Q: The target is the dynein light chain roadblock, with this sequence: MTPVEETLKRIQSHKGVIGTMVVNAEGIPIRTTLDNSTTVQYAGLLHHLTMKAKSTVRDIDPQNDLTFLRIRSKKHEIMVAPDKEYLLIVIQNPCE

The starting antibody Fv is: VH: EVTLKESGPALVKPTQTLTLTCTFSGFSASDFDFAVGWIRQPPGKALEWLANIYYTDKKYYNPSLKNRLTISKDTSKNQVVLTMTNMDPVDTATYYCARVEVLALDVWGQGTMVTVSS VL: DIQMTQSPSSLSASVGDRVTITCLASEDIGYYVAWYQQKPGKAPKLLIYAAHKLHSGVPSRFSGSGSGTDYTLTISSLQPEDFATYYCQQTYSDTGTFGGGTKVEIK

Computed backbone of the complex, before any changes:
């Protein structure tokens, strides 16, 4: 069992978690608890956004790195955690 | 090692309901990334996707057959069940179950031949 | 309802030939194509996912390419064990449509 798989199991057990996925450096999902259409949509959009957030953090301070991105909307909260070449993505209800 | 095996009747009469069971090992219906699909192949013809079921119990059906198909899972038995109502001779095919991984069908069962005739 | 038009329906080739099989999607499917190999009497085996990612254990002579609506499976140097039927599948939507298949036969 990999550290990523152990982390996903812990996260998915939390109340309010709708889904989780892991996306590689190319923006391709390699793990998902969600259906095809949701996975495809979220992976593409969030990979693109996170790459921009990473570059913003480094442009402000070249000695810094993005560690966490949180997007809260009316219906959902999306959390993105970069881990080496991978993105761990969690979708949950906003009150959690 | 991941394996899947289909089971069910080899012969079904027209109008009857087909019930197929997919029993798998090497992964679990309680895995957070669990997904299984059903596919059929009439003799000498192309593959046709039927249904998928996910860990979250979300389900999708082939639109041309969706009024005839029901998919469910039994987590305690590590099984997925497909039912198809109102069988017709044109439904004669080999039926496969397969694991869904990275938006593809990465491991397939050996398939089970179902013949629909009187 | 995404249609996958696969061509050719069959082809004849010799060992060592470069073989190209194409699938045309009825709409932009964003690289979400899988390719499968099926030998007579056997279940299909996954070759490629996400249009170009090689599944574990698949020989490097297999490759996938394409974008938008046009996708291609290439076998760079055909081997005796590669005579089989090949299928594409769009994995963009939840209705996972297959192409009609391409039978690769020995010349």
């Amino acid at each position: 069992m990999t550290p990523v798989e152990e982390t996903l199991k812990r996260i998915q057990s939390h109340k309010g978690v709708i889904g989780t996925m892991v996306v590689n450096a190319e923006g391709i999902p390699i793990r998902t608890t969600l259906d095809n259409s949701t996975t495809v949509q979220y992976a593409g959009l969030l990979h693109h956004l996170t790459m921009k957030a990473k570059s913003t953090v480094r442009d402000i301070d070249p000695q810094n790195d993005l560690t966490f991105l949180r997007i809260r909307s009316k219906k959902h909260e999306i959390m993105v955690a970069p881990d080496k070449e991978y993105l761990l993505i969690v979708i949950q209800n906003p009150c959690e | 090692e991941v394996t899947l095996k289909e089971s069910g009747p080899a012969l079904v009469k027209p109008t009857q309901t087909l019930t197929l069971t997919c029993t798998f090992s090497g992964f679990s219906a309680s895995d957070f990334d669990f997904a299984v699909g059903w596919i059929r192949q009439p003799p000498g013809k192309a593959l046709e996707w039927l249904a998928n079921i996910y860990y979250t119990d979300k389900k999708y059906y082939n639109p041309s057959l969706k009024n005839r198909l029901t998919i469910s899972k039994d987590t305690s038995k590590n099984q997925v069940v497909l039912t198809m109502t109102n069988m017709d001779p044109v439904d004669t095919a080999t039926y496969y179950c397969a694991r869904v991984e990275v938006l593809a069908l990465d491991v397939w069962g050996q398939g089970t031949m179902v013949t629909v005739s009187s | 309802d995404i249609q996958m038009t696969q061509s050719p329906s069959s082809l004849s080739a010799s060992v060592g030939d470069r073989v190209t099989i194409t699938c045309l999607a009825s709409e932009d499917i964003g690289y979400y194509v899988a390719w499968y190999q099926q030998k007579p009497g056997k279940a299909p085996k996954l070759l490629i996912y996400a249009a170009h990612k090689l599944h574990s254990g698949v020989p490097s002579r297999f490759s996938g390419s394409g974008s938008g609506t046009d996708y291609t499976l290439t076998i760079s140097s055909l081997q005796p064990e590669d005579f089989a039927t090949y299928y594409c599948q769009q994995t963009y939507s939840d209705t996972g449509t297959f192409g009609g298949g391409t039978k690769v036969e020995i010349k």

Where does it sit on the target?

A: The site centers on target D35 and N36, in a loop leading into the helix that carries T39 and V40. It also takes in the target's hydrophobic I28, P29 and I30, charged E26 and R31, and a helix bearing L8, K9 and Q12. The antibody's heavy chain (HC) and light chain (LC) are each numbered sequentially. Every structure and binding outcome here is a prediction from a modeled interface, not a measurement.

Q: Call the best design so far the parent. What comes of HC Y to W at position 54 with LC D to H at position 94?

A: The predicted effect is strongly negative. In the parent, HC Y54 and LC D94 both lie against target D35 and hydrogen-bond to N36. Larger rings may crowd that loop, but the design has no reliable pose to confirm it.

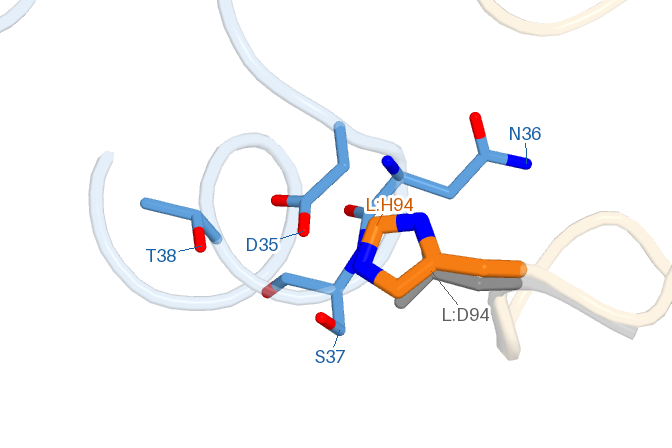
LC D to H at position 94, overlaid on the parent's pose near target D35, N36 and S37, with the old side chain gray, the new orange and target residues blue. Throughout, dashed lines are the polar contacts of just the one model drawn; the discussion ignores those that don't recur across predictions.

Q: How about HC Y to V at position 54 and V to F at position 102, with LC H to Y at position 52 and Y to W at position 92?

A: This design is expected to be a much weaker binder. The parent's HC Y54 covers target L34 and D35, HC V102 meets I30, and LC Y92 meets V40, while LC H52 only grazes the site. Three packing residues change size together, and their new placement is uncertain.

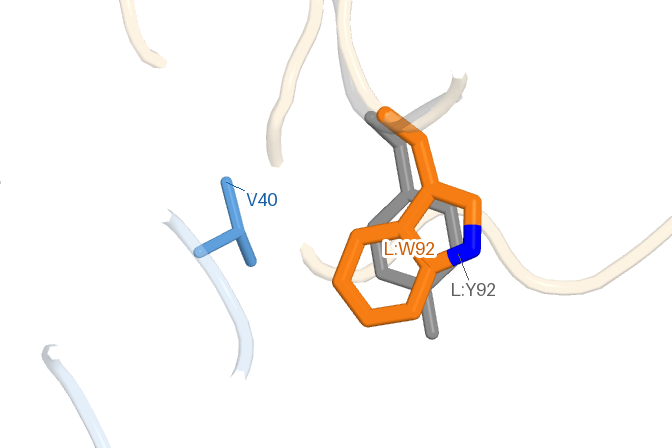
LC Y to W at position 92, beside target V40.

Q: And HC K to Y at position 58 with LC H to F at position 52?

A: The pair underperforms in silico. Its contacts are unresolved, but neutral tyrosine cannot keep the salt bridge from HC K58 to target D35, a plausible cost.

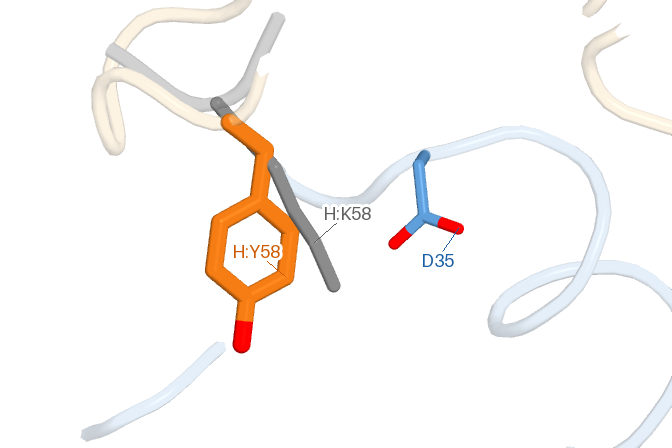
HC K to Y at position 58, beside target D35.

Q: What about LC Y to I at position 32 and Y to W at position 92?

A: They are predicted to impair binding severely. Both parent tyrosines rest on target V40, and LC Y32 also covers P29. No dependable pose emerges, so a spoiled fit around V40 is only an inference.

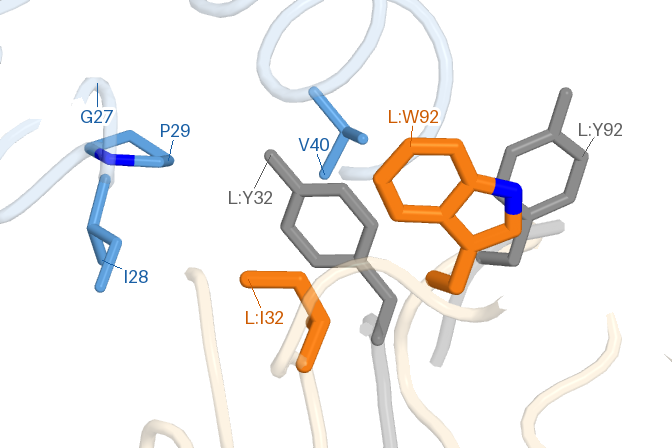
LC Y to I at position 32 and Y to W at position 92, near target P29 and V40.

Q: What follows from HC F to Y at position 32 with LC D to N at position 94?

A: This is computed to be favorable and becomes the parent. LC D94 puts a negative charge near target D35. Asparagine replaces that repulsion with a hydrogen bond and keeps the bonds to target N36 and S37. HC Y32 keeps target Q12 but loses L8, K9 and T33, so charge relief seems the likelier cause, though neither edit is isolated.

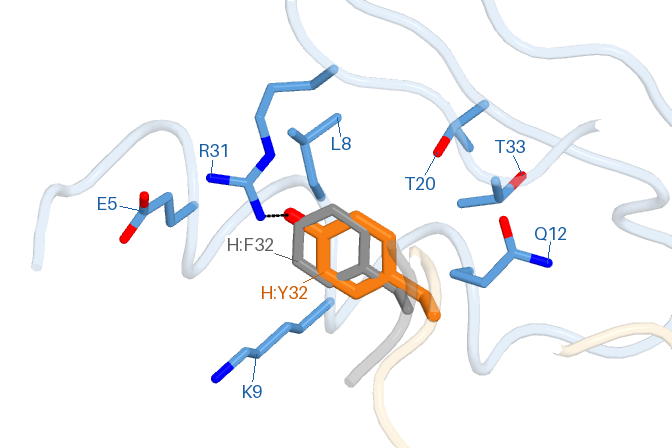
HC F to Y at position 32, near target L8, K9, Q12 and T33.

Q: Next come HC Y to W at position 55, Y to H at position 60 and L to I at position 103, with LC S to T at position 93. The result?

A: The design outperforms the parent in silico, and all four edits carry forward. LC T93 makes a backbone hydrogen bond to target N36, which the parent's serine only brushes. HC H60 retains the bond to target D35, HC I103 still sits against N36 and T39, and HC W55 has no stable contact. HC Y54 loses its bond to target N36, so the source of the gain is unclear.

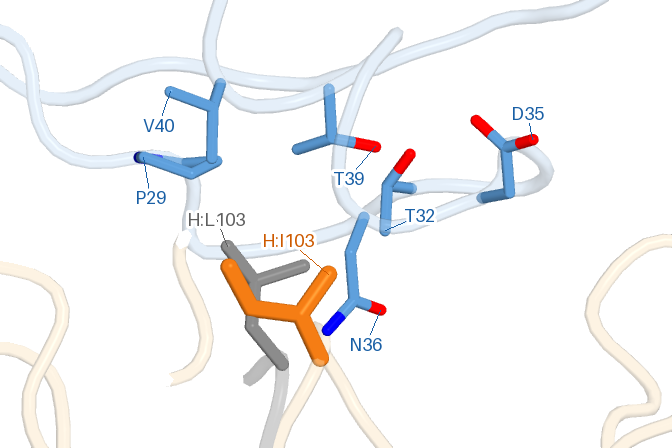
HC L to I at position 103, near target P29, N36 and T39.

Q: What of HC V to I at position 100 with LC G to L at position 96?

A: The predicted effect is neutral, and the parent stays. Neither original residue holds the target, and the larger replacements just reach its N36. Hydrogen bonds to that residue appear from HC Y54 and I103, while the one from LC T93 disappears.

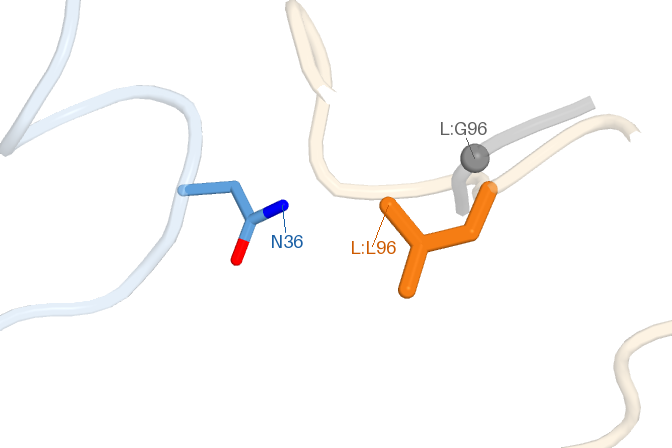
LC G to L at position 96, beside target N36.

Q: And HC Y to I at position 54, with LC Y to H at position 32, K to D at position 53 and Y to K at position 92?

A: That is computed to be highly unfavorable. Reversing the charge at LC 53 removes the salt bridge to target E26, and LC K92 hardly reaches V40. LC H32 keeps its packing, but HC I54 meets target L34 instead of D35. Hydrogen bonds to target D35, N36 and S37 also vanish, probably adding to the cost.

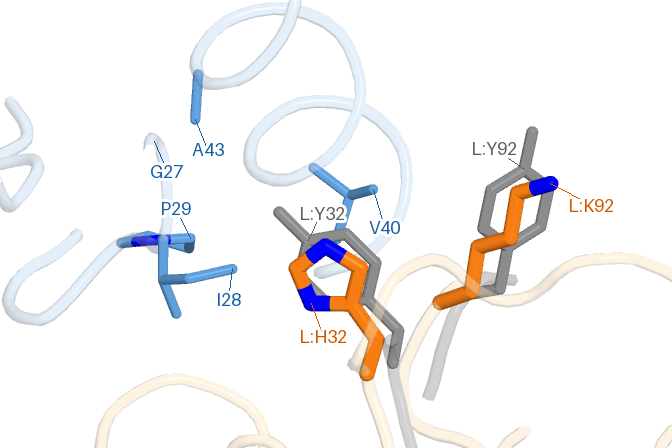
LC Y to H at position 32 and Y to K at position 92, near target I28, P29 and V40.

Q: How does HC K to T at position 58 fare with LC K to R at position 53, Y to W at position 92 and N to S at position 94?

A: It underperforms badly in silico. Without a trustworthy pose, chemistry is the only guide: threonine cannot form the salt bridge to target D35, and serine may be too short for LC N94's bonds to target N36 and S37.

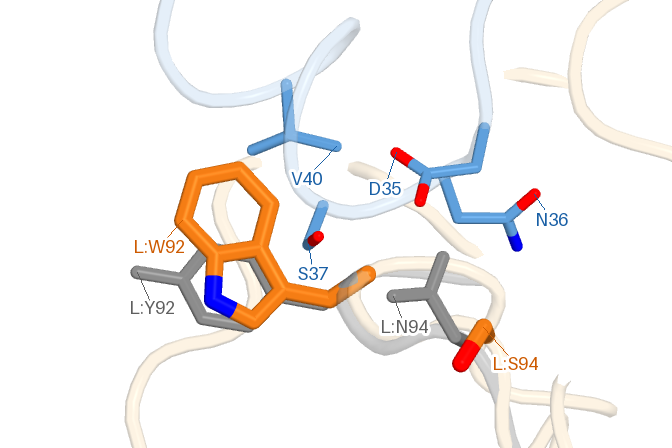
LC N to S at position 94 and Y to W at position 92, overlaid on the parent's pose near target D35, N36, S37 and V40.

Q: What about HC V to A at position 36 and T to N at position 56?

A: They are predicted to improve binding, giving a new parent. Neither position has a steady target contact before or after. Elsewhere, HC Y32 gains target L8 and T33 while leaving S13, and HC W55 gains Q12. The antibody loops may settle differently, but direct contacts do not explain the result.

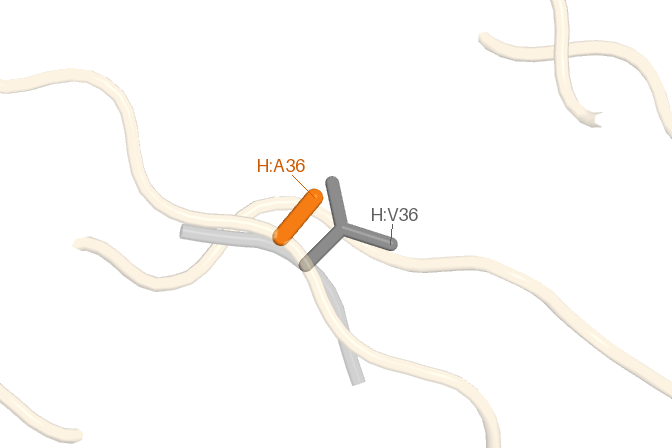
HC V to A at position 36, with no target residue close enough to draw.

Q: And HC I to N at position 103 with LC Y to W at position 92?

A: A far weaker binder is expected. The parent's HC I103 nestles against target N36 and T39, and a polar replacement may lose that fit. Tryptophan at target V40 could equally be responsible, and the pose is too uncertain to tell.

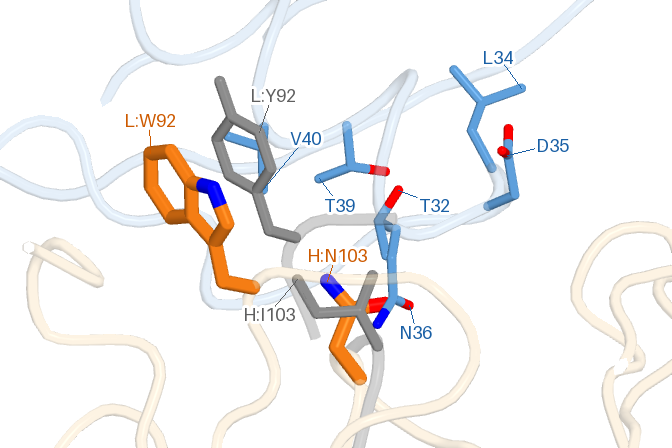
HC I to N at position 103 and LC Y to W at position 92, near target N36, T39 and V40.

Q: Suppose HC takes Y to W at position 32, D to K at position 33, H to Y at position 60 and V to Y at position 102?

A: The predicted effect is large and negative. HC W32 and Y60 preserve their predecessors' contacts. However, HC K33 gives up aspartate's salt bridge to target R31, and HC Y102 only skims I30, where valine fits closely. Those losses are the likelier causes.

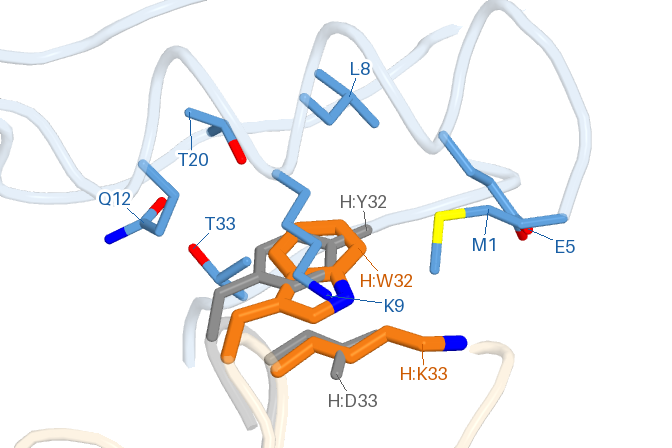
HC Y to W at position 32 and D to K at position 33, near target E5, L8, K9, Q12 and T33.

Q: What does HC Y to F at position 54 do with LC N to Y at position 94?

A: The combination is predicted to impair binding greatly. Both parent residues lie against target D35. Phenylalanine drops a hydroxyl, while tyrosine may be too bulky where LC N94 bonds to the target backbone. The new contacts cannot be assigned reliably.

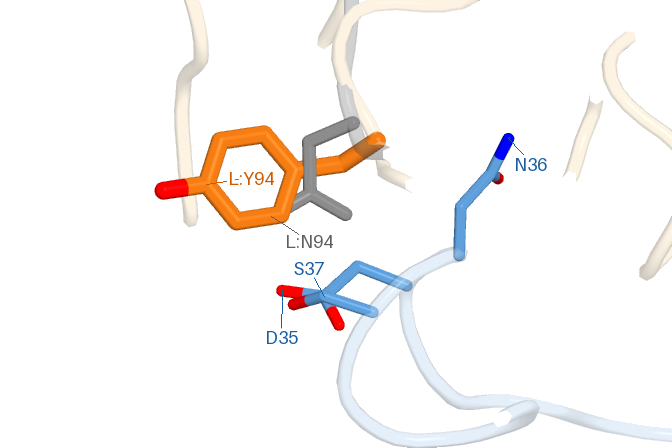
LC N to Y at position 94, overlaid on the parent's pose near target D35, N36 and S37.

Q: How about HC Y to F at position 32 and E to Y at position 101?

A: Predicted binding is about the same, so the parent remains. HC F32 covers target Q12 and S13 instead of L8, K9, Q12 and T33. HC Y101 trades a salt bridge with target R31 for a hydrogen bond, and HC Y54 regains its bond to N36, perhaps compensating.

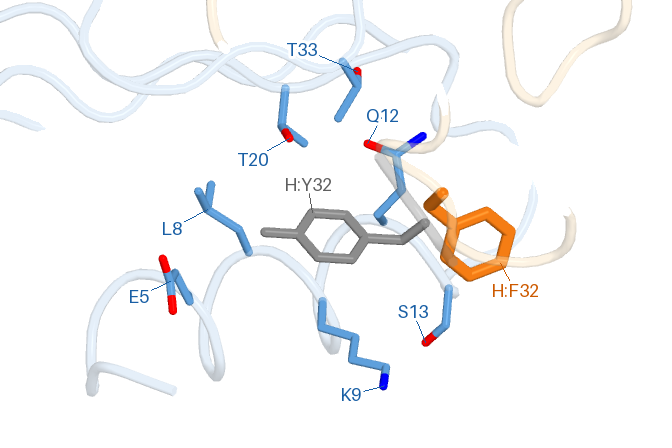
HC Y to F at position 32, near target L8, K9, Q12 and S13.

Q: And HC Y to L at position 32, W to D at position 55, H to Y at position 60 and V to F at position 102?

A: This set is computed to be very unfavorable. The parent's HC W55 covers target Q12, I18 and T33, sharing that surface with HC Y32. Removing both rings may strip away packing, and phenylalanine may crowd target I30, though no clear pose supports either idea.

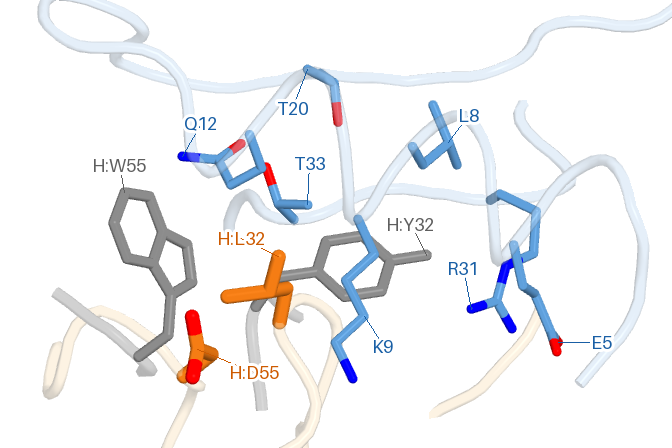
HC Y to L at position 32 and W to D at position 55, near target L8, K9, Q12 and T33.

Q: What happens with HC V to Y at position 102 and LC Y to R at position 32?

A: The design underperforms by a wide margin in silico. The parent residues cover target I30, P29 and V40. That nonpolar surface probably suits a bulky polar ring and a charge poorly, although their placement is unknown.

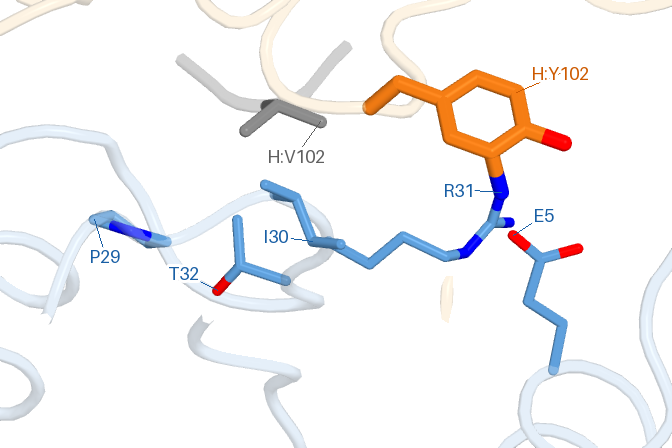
HC V to Y at position 102, near target P29, I30 and R31.

Q: What about HC D to G at position 33 with LC T to A at position 91?

A: It is expected to bind about as well as the parent, which is kept. LC A91 retains the bond to target N36, as a backbone interaction allows. HC G33 loses the salt bridge to target R31, possibly offset by new bonds from HC Y32 to the target backbone at V17 and G19.

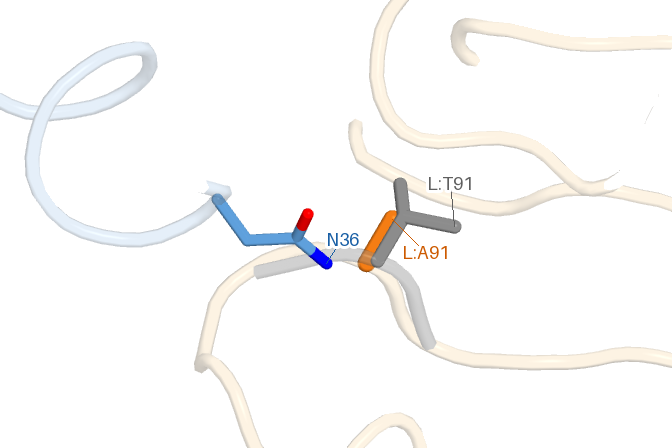
LC T to A at position 91, beside target N36.

Q: And HC Y to L at position 54 and V to A at position 102, with LC T to I at position 91 and N to G at position 94?

A: The predicted effect is sharply negative. Smaller side chains may lose the parent's packing against target D35 and I30, and glycine lacks the amide that can bond to N36 and S37. The model gives no firm pose to check this against.

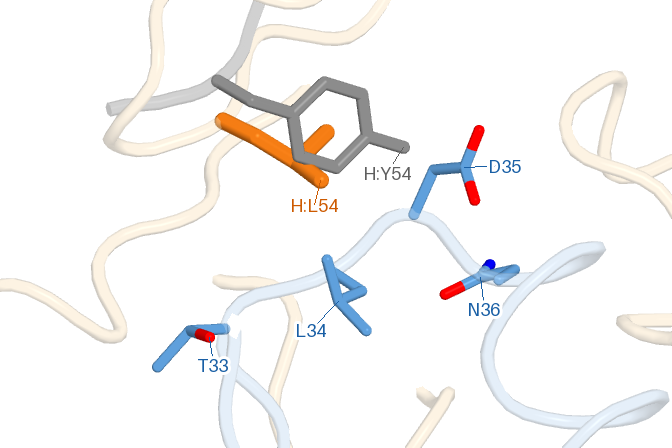
HC Y to L at position 54, near target L34, D35 and N36.

Q: Which design is best overall?

A: It is the parent formed by adding HC A36 and N56: VH: EVTLKESGPALVKPTQTLTLTCTFSGFSASDYDFAAGWIRQPPGKALEWLANIYWNDKKHYNPSLKNRLTISKDTSKNQVVLTMTNMDPVDTATYYCARVEVIALDVWGQGTMVTVSS VL: DIQMTQSPSSLSASVGDRVTITCLASEDIGYYVAWYQQKPGKAPKLLIYAAHKLHSGVPSRFSGSGSGTDYTLTISSLQPEDFATYYCQQTYTNTGTFGGGTKVEIK

It also carries HC Y32, W55, H60 and I103, and LC T93 and N94. It is expected to be a much stronger binder than the start, with moderate confidence in the modeled interface.

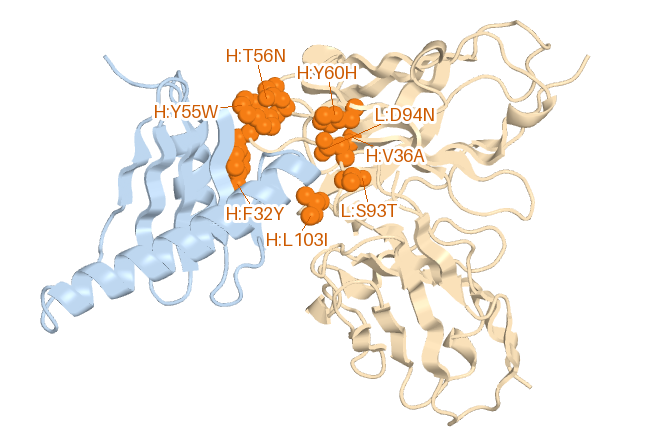
The final complex, with the target pale blue, the binder pale orange and side chains that differ from the start as orange spheres.

Q: What does this target want from a binder?

A: Around target D35, N36 and S37, the predictions favor hydrogen bonding and complementary charge: a neutral amide at LC 94, lysine at HC 58, tyrosine at HC 54 and a polar ring at HC 60, with backbone bonds from LC 91 and 93. They favor branched aliphatic residues at HC 102 and 103 against target I30 and T39, and tyrosines at LC 32 and 92 around target V40. Aromatics at HC 32 and 55 cover target Q12 and T33, and LC K53 pairs with target E26. Either salt bridge to target R31 appears dispensable.

The predictions disfavor designs that resize HC V102, replace HC Y54 or those LC tyrosines, remove the salt-bridging lysines, or put a ring or a very small residue at LC 94. Because edits always come in groups, each of these preferences is an inference.